Design review of a minibinder against a Rhodococcus PAS fold-4 domain-containing protein

Target sequence: MTPHTPDFQAIFEQAPVNYVVVDNDYRIVAATNGYLAMAMRTRDALIGQNIFEAFPDNPNDPEAKGTQALKYGIEQARQTGKAEWLPGAVRYPIARPEEQGGGYEERWFRALNAPIFDTDGNVAYVIHGNEDVTDSTDSVA

Starting binder sequence: MSEKIFSNLSKKESKRLGEVFIEILELLDELDDEEAQELFNEKIKELYKKIKKMSDEEAYEYGYKFYKKLAEELKEKKEELQ

The two are predicted to dock like this:
Amino acid sequence: MTPHTPDFQAIFEQAPVNYVVVDNDYRIVAATNGYLAMAMRTRDALIGQNIFEAFPDNPNDPEAKGTQALKYGIEQARQTGKAEWLPGAVRYPIARPEEQGGGYEERWFRALNAPIFDTDGNVAYVIHGNEDVTDSTDSVA
Amino acid sequence: MSEKIFSNLSKKESKRLGEVFIEILELLDELDDEEAQELFNEKIKELYKKIKKMSDEEAYEYGYKFYKKLAEELKEKKEELQ
């Protein structure tokens, strides 16, 4: 690394957004600090994992279909070569680490998927971005 | 260069849109049918083109009705094939 080149890894990781980056095999290659906090994971635990294995749908909740939305968004970015938001908020319960009691945290996201191109113009990665819009009120009584 | 296709949604509106969209994706997965997937892709392009000319409120009302109708059509196709 030359002393005149910005530290793009630090810039990416510290950006105030919840981004995760996957390659064409759905393997996580990078994540922002915000994504790690939202997902309740460490970087060392996520990098190299298949994103669907890292964040499986809750097997005890047959209505949990977050991985379908995730796969759609990634593949749409790959096929179109364009960044797109999914319509509305997507429900995606996220597994809580065992040391925090296990189970799943209810999460709702507005999701963006954006392609990253290599020098040949092919999609090499997809940035998956989440705005956490979870509403955890118990308003029905 | 992406534009958020539905802007200024209330939390309720946002959840309603997301839920019906996920229902559509689930139906497409269950159908596992190339023609249904192609129809979905064409319908989504049509929807996005149409709502670009609308206010945020009009886009939400039109989009929600559009997705509801598409979900019903896919349910009917699933029943015919299965």

All structures here are computed, and each change in binding is a model's prediction for that variant's interface rather than a measurement.

The first mutant changes E to D at position 3, in the binder's N-terminal loop, and shows essentially unchanged predicted binding. Both acidic side chains only graze target W85, so shortening this one has little to disturb. The starting design remains the incumbent.

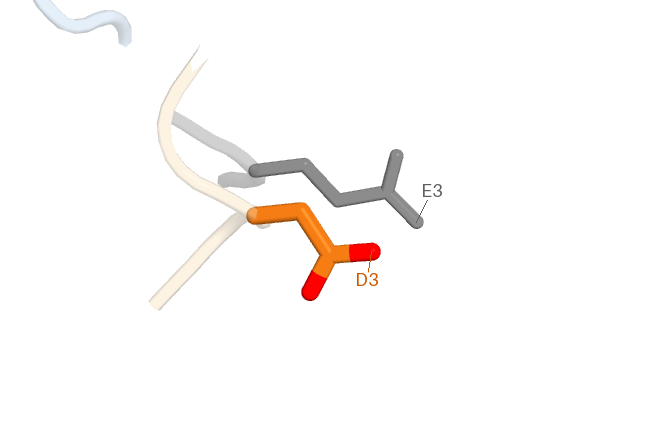
E to D at position 3, with no target residue near enough to draw; close-ups show the old side chain in gray, the new in orange and target residues in blue. Only one of the repeated predictions is pictured each time, with dashes for its possible hydrogen bonds; the text goes by what most predictions agree on, which may be fewer bonds.

The predicted effect of Y to K at position 64, in the binder's third helix, is a reduction in binding. Neither residue has a stable contact with the target. Elsewhere, binder K15 gains a salt bridge to target D138, while binder F6 loses its backbone hydrogen bond to target R110. The cost may be indirect, perhaps through the binder's own packing. Y64 stays.

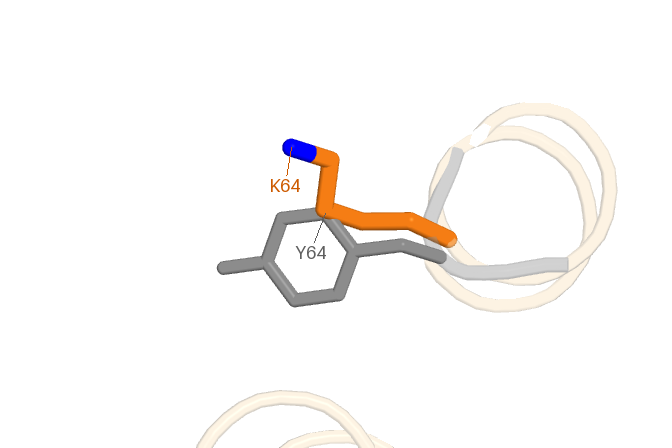
Y to K at position 64, with no target residue within drawing range.

The next mutant combines K to M at position 4, K to V at 11, E to K at 19 and E to D at 26, and is predicted to outperform the incumbent. In the binder's loop, M4 still rests on target W85 and R110, giving up a salt bridge to target E131 but removing a positive charge beside R110. In the first helix, V11 contacts target S136 instead of D135, and K19 lies against target W108 as the glutamate did. The shorter D26 keeps the salt bridge to target K65 and trades packing on target Q68 for a hydrogen bond. Charge relief and the new hydrogen bond may both help, but their contributions cannot be separated. All four substitutions enter the incumbent.

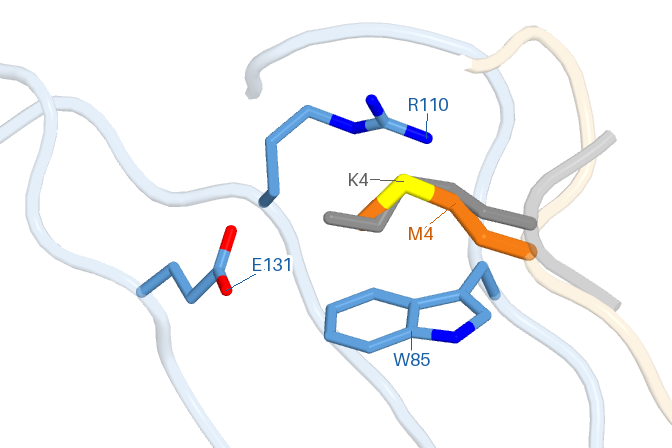
K to M at position 4, with target W85, R110 and E131.

My read on I to F at position 22 is a probable large loss in predicted affinity. In the binder's first helix, I22 fits against target K65, A69 and V90. The phenylalanine keeps A69 and V90 but exchanges K65 for L86, and the binder's N-terminal loop rearranges its contacts. A broad, rigid ring may be the wrong shape for this spot. I22 stays.

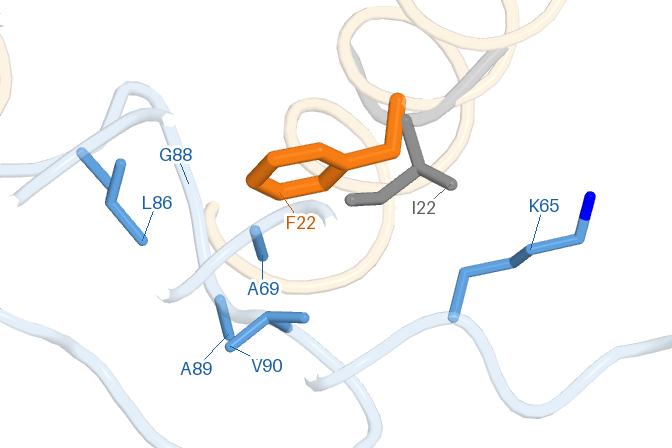
I to F at position 22, among target K65, A69, L86 and V90.

The mutant with Y to K at position 48 shows better predicted binding. In the binder's second helix, the tyrosine merely leans on target E84, whereas the lysine forms a salt bridge with it. Binder E3 also gains backbone-to-backbone hydrogen bonds with target A83 and W85, though it comes close to the like charge of E84, and binder I5 lets go of target W85 and R110. The complementary charge and the new backbone pairing plausibly outweigh those costs. K48 joins the incumbent.

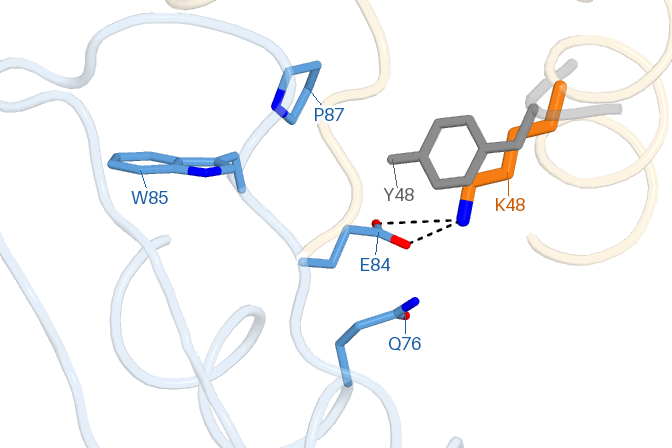
Y to K at position 48, with target Q76, E84, W85 and P87.

With K48 in place, the computed effect of I to F at position 22 is again weaker binding, though less drastically so. The ring once more trades target K65 for L86, this time with no other contact changes. That points to the local fit as the likely problem, and I22 is kept.

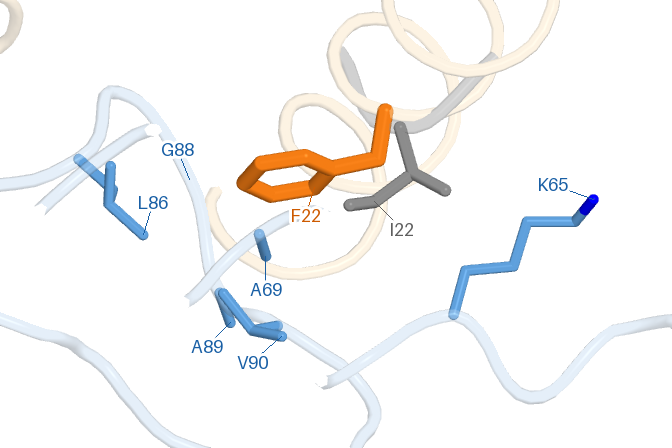
I to F at position 22 in the K48 background, with target K65, A69, L86 and V90.

A mutant carrying N to F at position 8, L to E at 17, L to K at 25 and F to W at 40 is predicted to perform far worse than the incumbent. Binder position 8 loses its faint contact with target V140 and A141. Binder E17 presses on target P87 and G88, which the leucine only brushed, while binder K25 and W40 both remain against target Y72. Placing charges on these largely nonpolar surfaces may be costly, and the backbone pairing of binder E3 also disappears. None of the four is adopted.

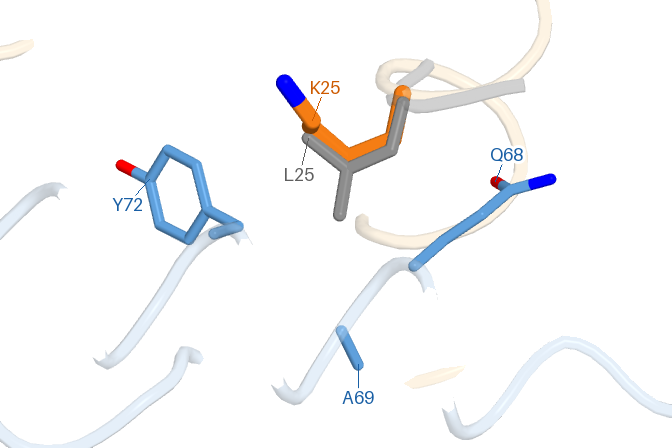
L to K at position 25, with target Q68, A69 and Y72.

Taken together, E to K at position 3, I to A at 5, K to R at 15 and D to P at 26 probably lower predicted affinity. Binder positions 3 and 5 both leave the target, giving up the backbone pairing and the packing on target E84 and P87. Binder R15 stays on target W108 and adds a hydrogen bond to the backbone of target V133. Binder P26 can form neither the salt bridge to target K65 nor the side-chain hydrogen bond to Q68, and proline may strain the helix. The losses seem to outweigh the added bond, and the incumbent stands.

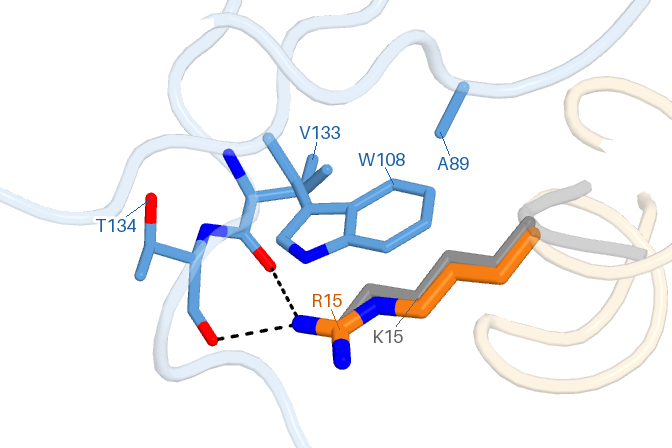
K to R at position 15, with target A89, W108, V133 and T134.

The mutant with L to I at position 9, V to F at 11, K to E at 15 and F to L at 40 shows poorer predicted binding. Binder position 9 loses its backbone hydrogen bond to target V140. Binder F11 adds target W108 to the valine's contacts with V133, S136 and T137. Binder E15 still touches W108 but cannot donate the lysine's hydrogen bond to the target T134 backbone, and binder L40 stays on target Y72. The binder shifts and E3 comes unpaired, possibly because of the extra bulk or the charge reversal. The set is dropped.

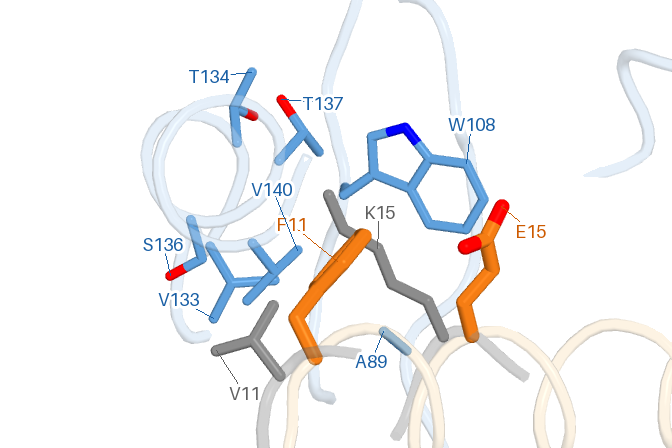
V to F at position 11 and K to E at 15, with target W108, V133, T134, S136 and T137.

The modelled effect of I to P at position 5 is a reduction in binding. Binder I5 packs against target E84 and P87, whereas proline only skims target W85. Nearby, binder S2 and E3 lose their hold on target A83. Proline has less reach and constrains the backbone, which probably keeps the loop from lying along the target. I5 stays.

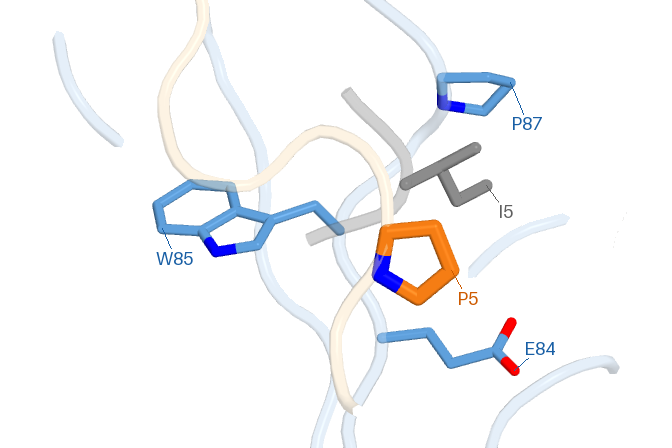
I to P at position 5, with target E84, W85 and P87.

Against the target, the combination of S to T at position 2, S to L at 10, F to L at 21 and L to F at 25 is predicted to fall far behind the incumbent. Binder position 2 loses target A83, and position 10 loses its light contact with target D138 and S139. Binder L21 keeps target P87 but no longer reaches Y72, while binder F25 spreads over target Q68, A69 and Y72. The binder moves and E3 loses its pairing. Relocating the ring along the helix may spoil the fit, though the loop substitutions could also be responsible. None is kept.

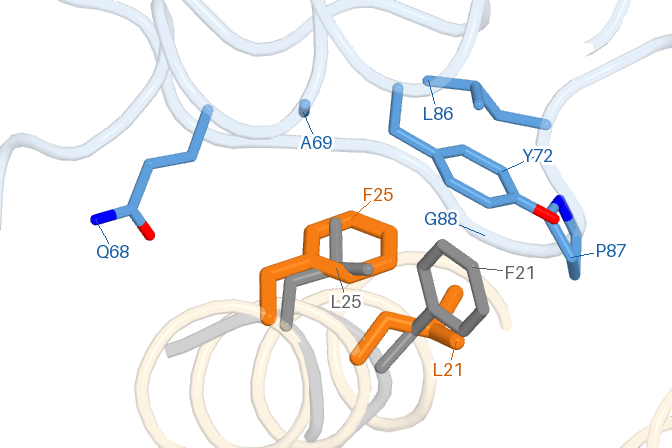
F to L at position 21 and L to F at 25, with target Q68, A69, Y72 and P87.

I read M to S at position 4, D to E at 26, D to N at 32 and K to Y at 48 as a likely loss in predicted affinity. Binder M4 now lies on target W85 and A141, and the small serine hardly reaches W85. Binder E26 keeps the salt bridge to target K65 but loses the hydrogen bond to Q68, and binder position 32 has no stable target contact either way. Binder Y48 gives up the salt bridge to target E84, consistent with the earlier gain from lysine. The incumbent is retained.

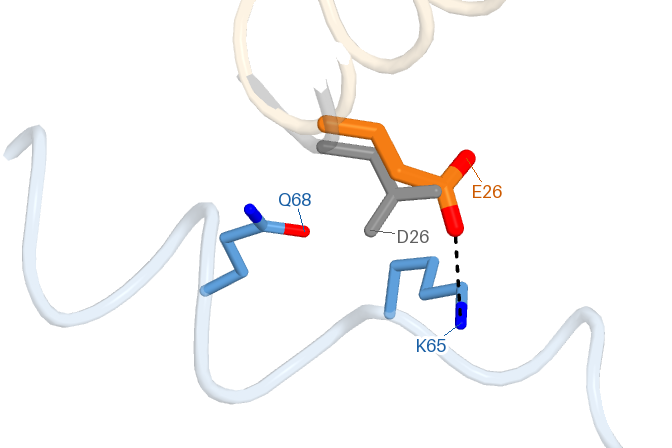
D to E at position 26, with target K65 and Q68.

The mutant with M to V at position 4, L to F at 9, S to E at 14 and L to V at 17 shows weaker computed binding. Binder positions 4 and 9 both lose contact with the target. Binder E14 keeps the backbone pairing with target A89 and exchanges the serine's additional hydrogen bond there for a salt bridge to target R110. Binder V17 settles on target P87 and G88, and binder K15 gains a salt bridge to target D138. These additions apparently fail to offset a shifted binder with a loosened N-terminal loop, and none carries forward.

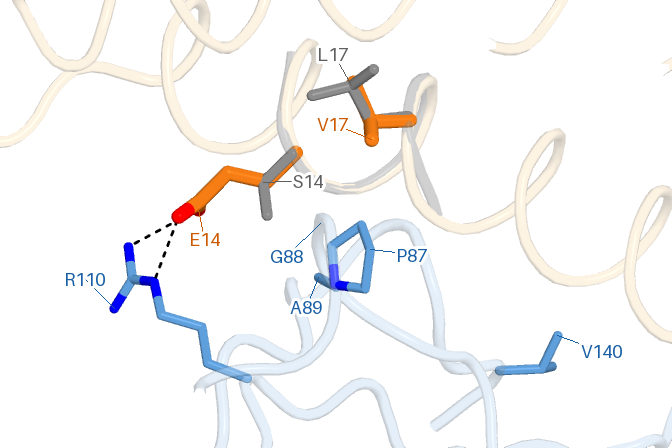
S to E at position 14 and L to V at 17, with target P87, G88, A89 and R110.

The predicted effect of M to H at position 4, I to R at 22, D to A at 29 and K to M at 48 is a large reduction in binding. Binder H4 hydrogen-bonds to target W85 but loses A141, and binder position 29 remains at the fringe of target Q68. Binder R22 abandons the packing on target K65, A69 and V90 for a hydrogen bond to the target E63 backbone. Binder M48 has no hold on target E84. Losing both a nonpolar anchor and a salt bridge could explain the drop. The incumbent is unchanged.

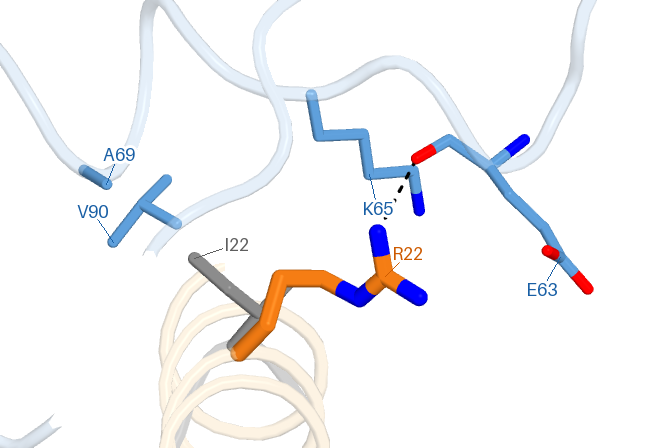
I to R at position 22, with target E63, K65, A69 and V90.

The mutant with L to V at position 47, in the binder's second helix, is predicted to perform worse than the incumbent. Neither side chain holds a target contact. Binder I5 loses target E84 and binder L17 gains target P87, which hardly explains the result. Valine's weaker helix preference might disturb the neighbouring K48. L47 stays.

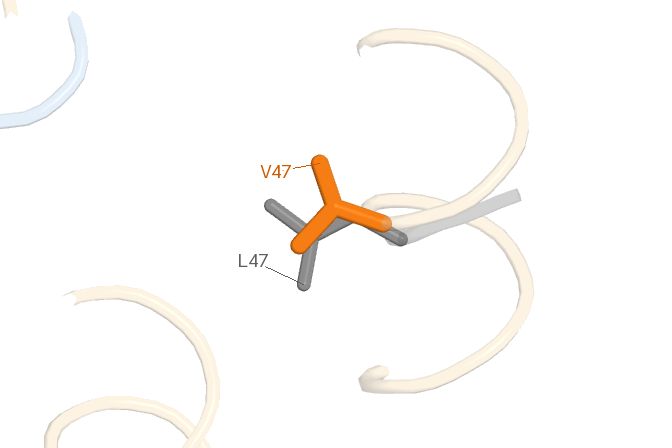
L to V at position 47, with no target residue close enough to show.

My read on L to I at position 9 alone is probably no real difference in predicted affinity. The binder's backbone hydrogen bond to target V140 gives way to a glancing contact with target S139, so that bond appears dispensable. L9 is retained.

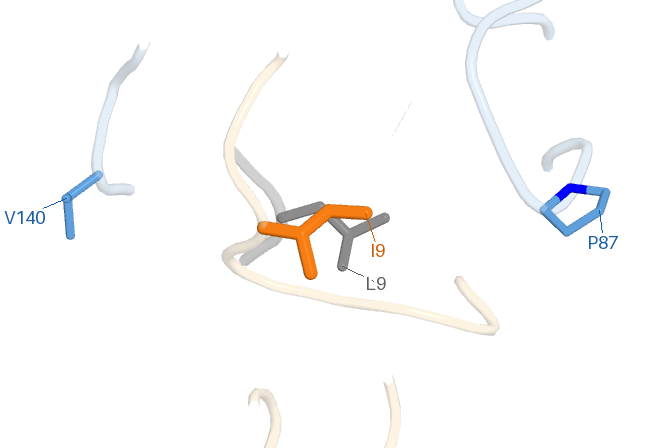
L to I at position 9, with target P87 and V140.

The mutant with E to K at position 3, L to Q at 9, V to I at 11 and K to L at 15 shows much poorer predicted binding. Binder positions 3 and 9 lose their backbone bonds to the target, and binder I11 loses target T137. Binder L15 packs on target W108, T137 and V140 but cannot hydrogen-bond to T134. The binder shifts, with I5 leaving target P87 and K19 leaving target W108. The loss seems spread across the interface, and all four are set aside.

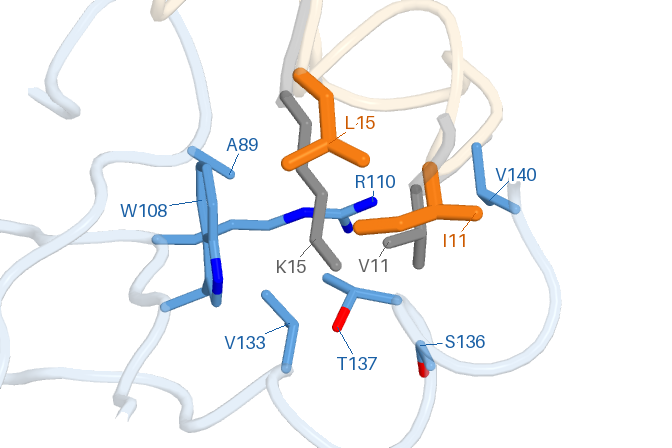
K to L at position 15 and V to I at 11, with target W108, V133, S136, T137 and V140.

The computed effect of L to F at position 9 alone is a reduction in binding. The binder backbone at positions 9 and 10 now bonds to target R110, and the link to target V140 is gone. Binder S2 leaves target A83, and binder E3 loses both backbone partners. Since isoleucine gives up the V140 bond without a clear penalty, the likelier cause is the bulky ring displacing the loop. L9 stays.

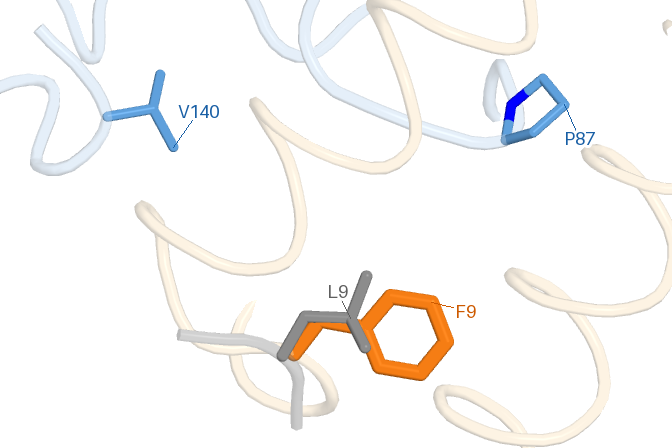
L to F at position 9, with target P87 and V140.

The best design overall has a confidently modelled interface and is predicted to bind better than the start. It carries K to M at position 4, K to V at 11, E to K at 19, E to D at 26 and Y to K at 48.

Final binder sequence: MSEMIFSNLSVKESKRLGKVFIEILDLLDELDDEEAQELFNEKIKELKKKIKKMSDEEAYEYGYKFYKKLAEELKEKKEELQ

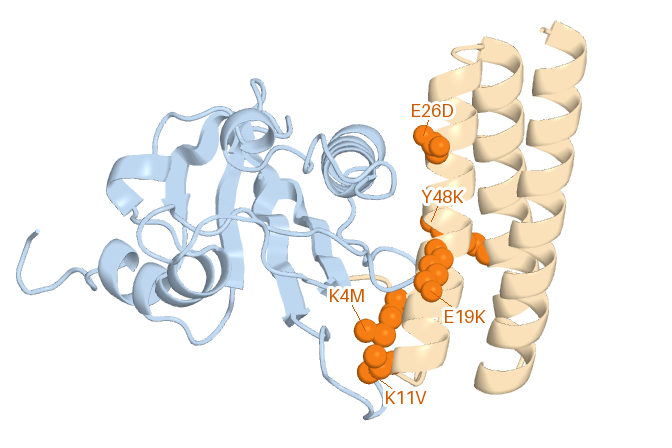
The whole final complex, with the target in pale blue, the binder in pale orange and the side chains that differ from the start as orange spheres.

The predictions favor a binder whose N-terminal loop lies along target A83 to P87, with backbone pairing at position 3, a branched nonpolar side chain at 5 and an aliphatic one at 9. They also favor a positive charge at binder position 48, facing target E84, and isoleucine at 22 against target K65, A69 and V90. Apart from position 3, these side-chain preferences each rest on single substitutions.

Other preferences are less certain, because they come from combined substitutions or from contacts alone. Binder F6, F21, L25, F40 and Y67 provide nonpolar cover for target Y72 and P87, with M4 on target W85 and V11 by target V133. The small binder S14 bonds to the target A89 backbone, K15 and K19 lie on target W108, and the short, acidic D26 engages both target K65 and Q68.

The predictions argue against phenylalanine at binder positions 9 and 22, proline at 5 and, more tentatively, charges on the nonpolar face of the first helix. They also favor keeping binder L47 and Y64, even though neither holds a target contact. New contacts deserve caution whenever they come at the expense of the N-terminal backbone pairing.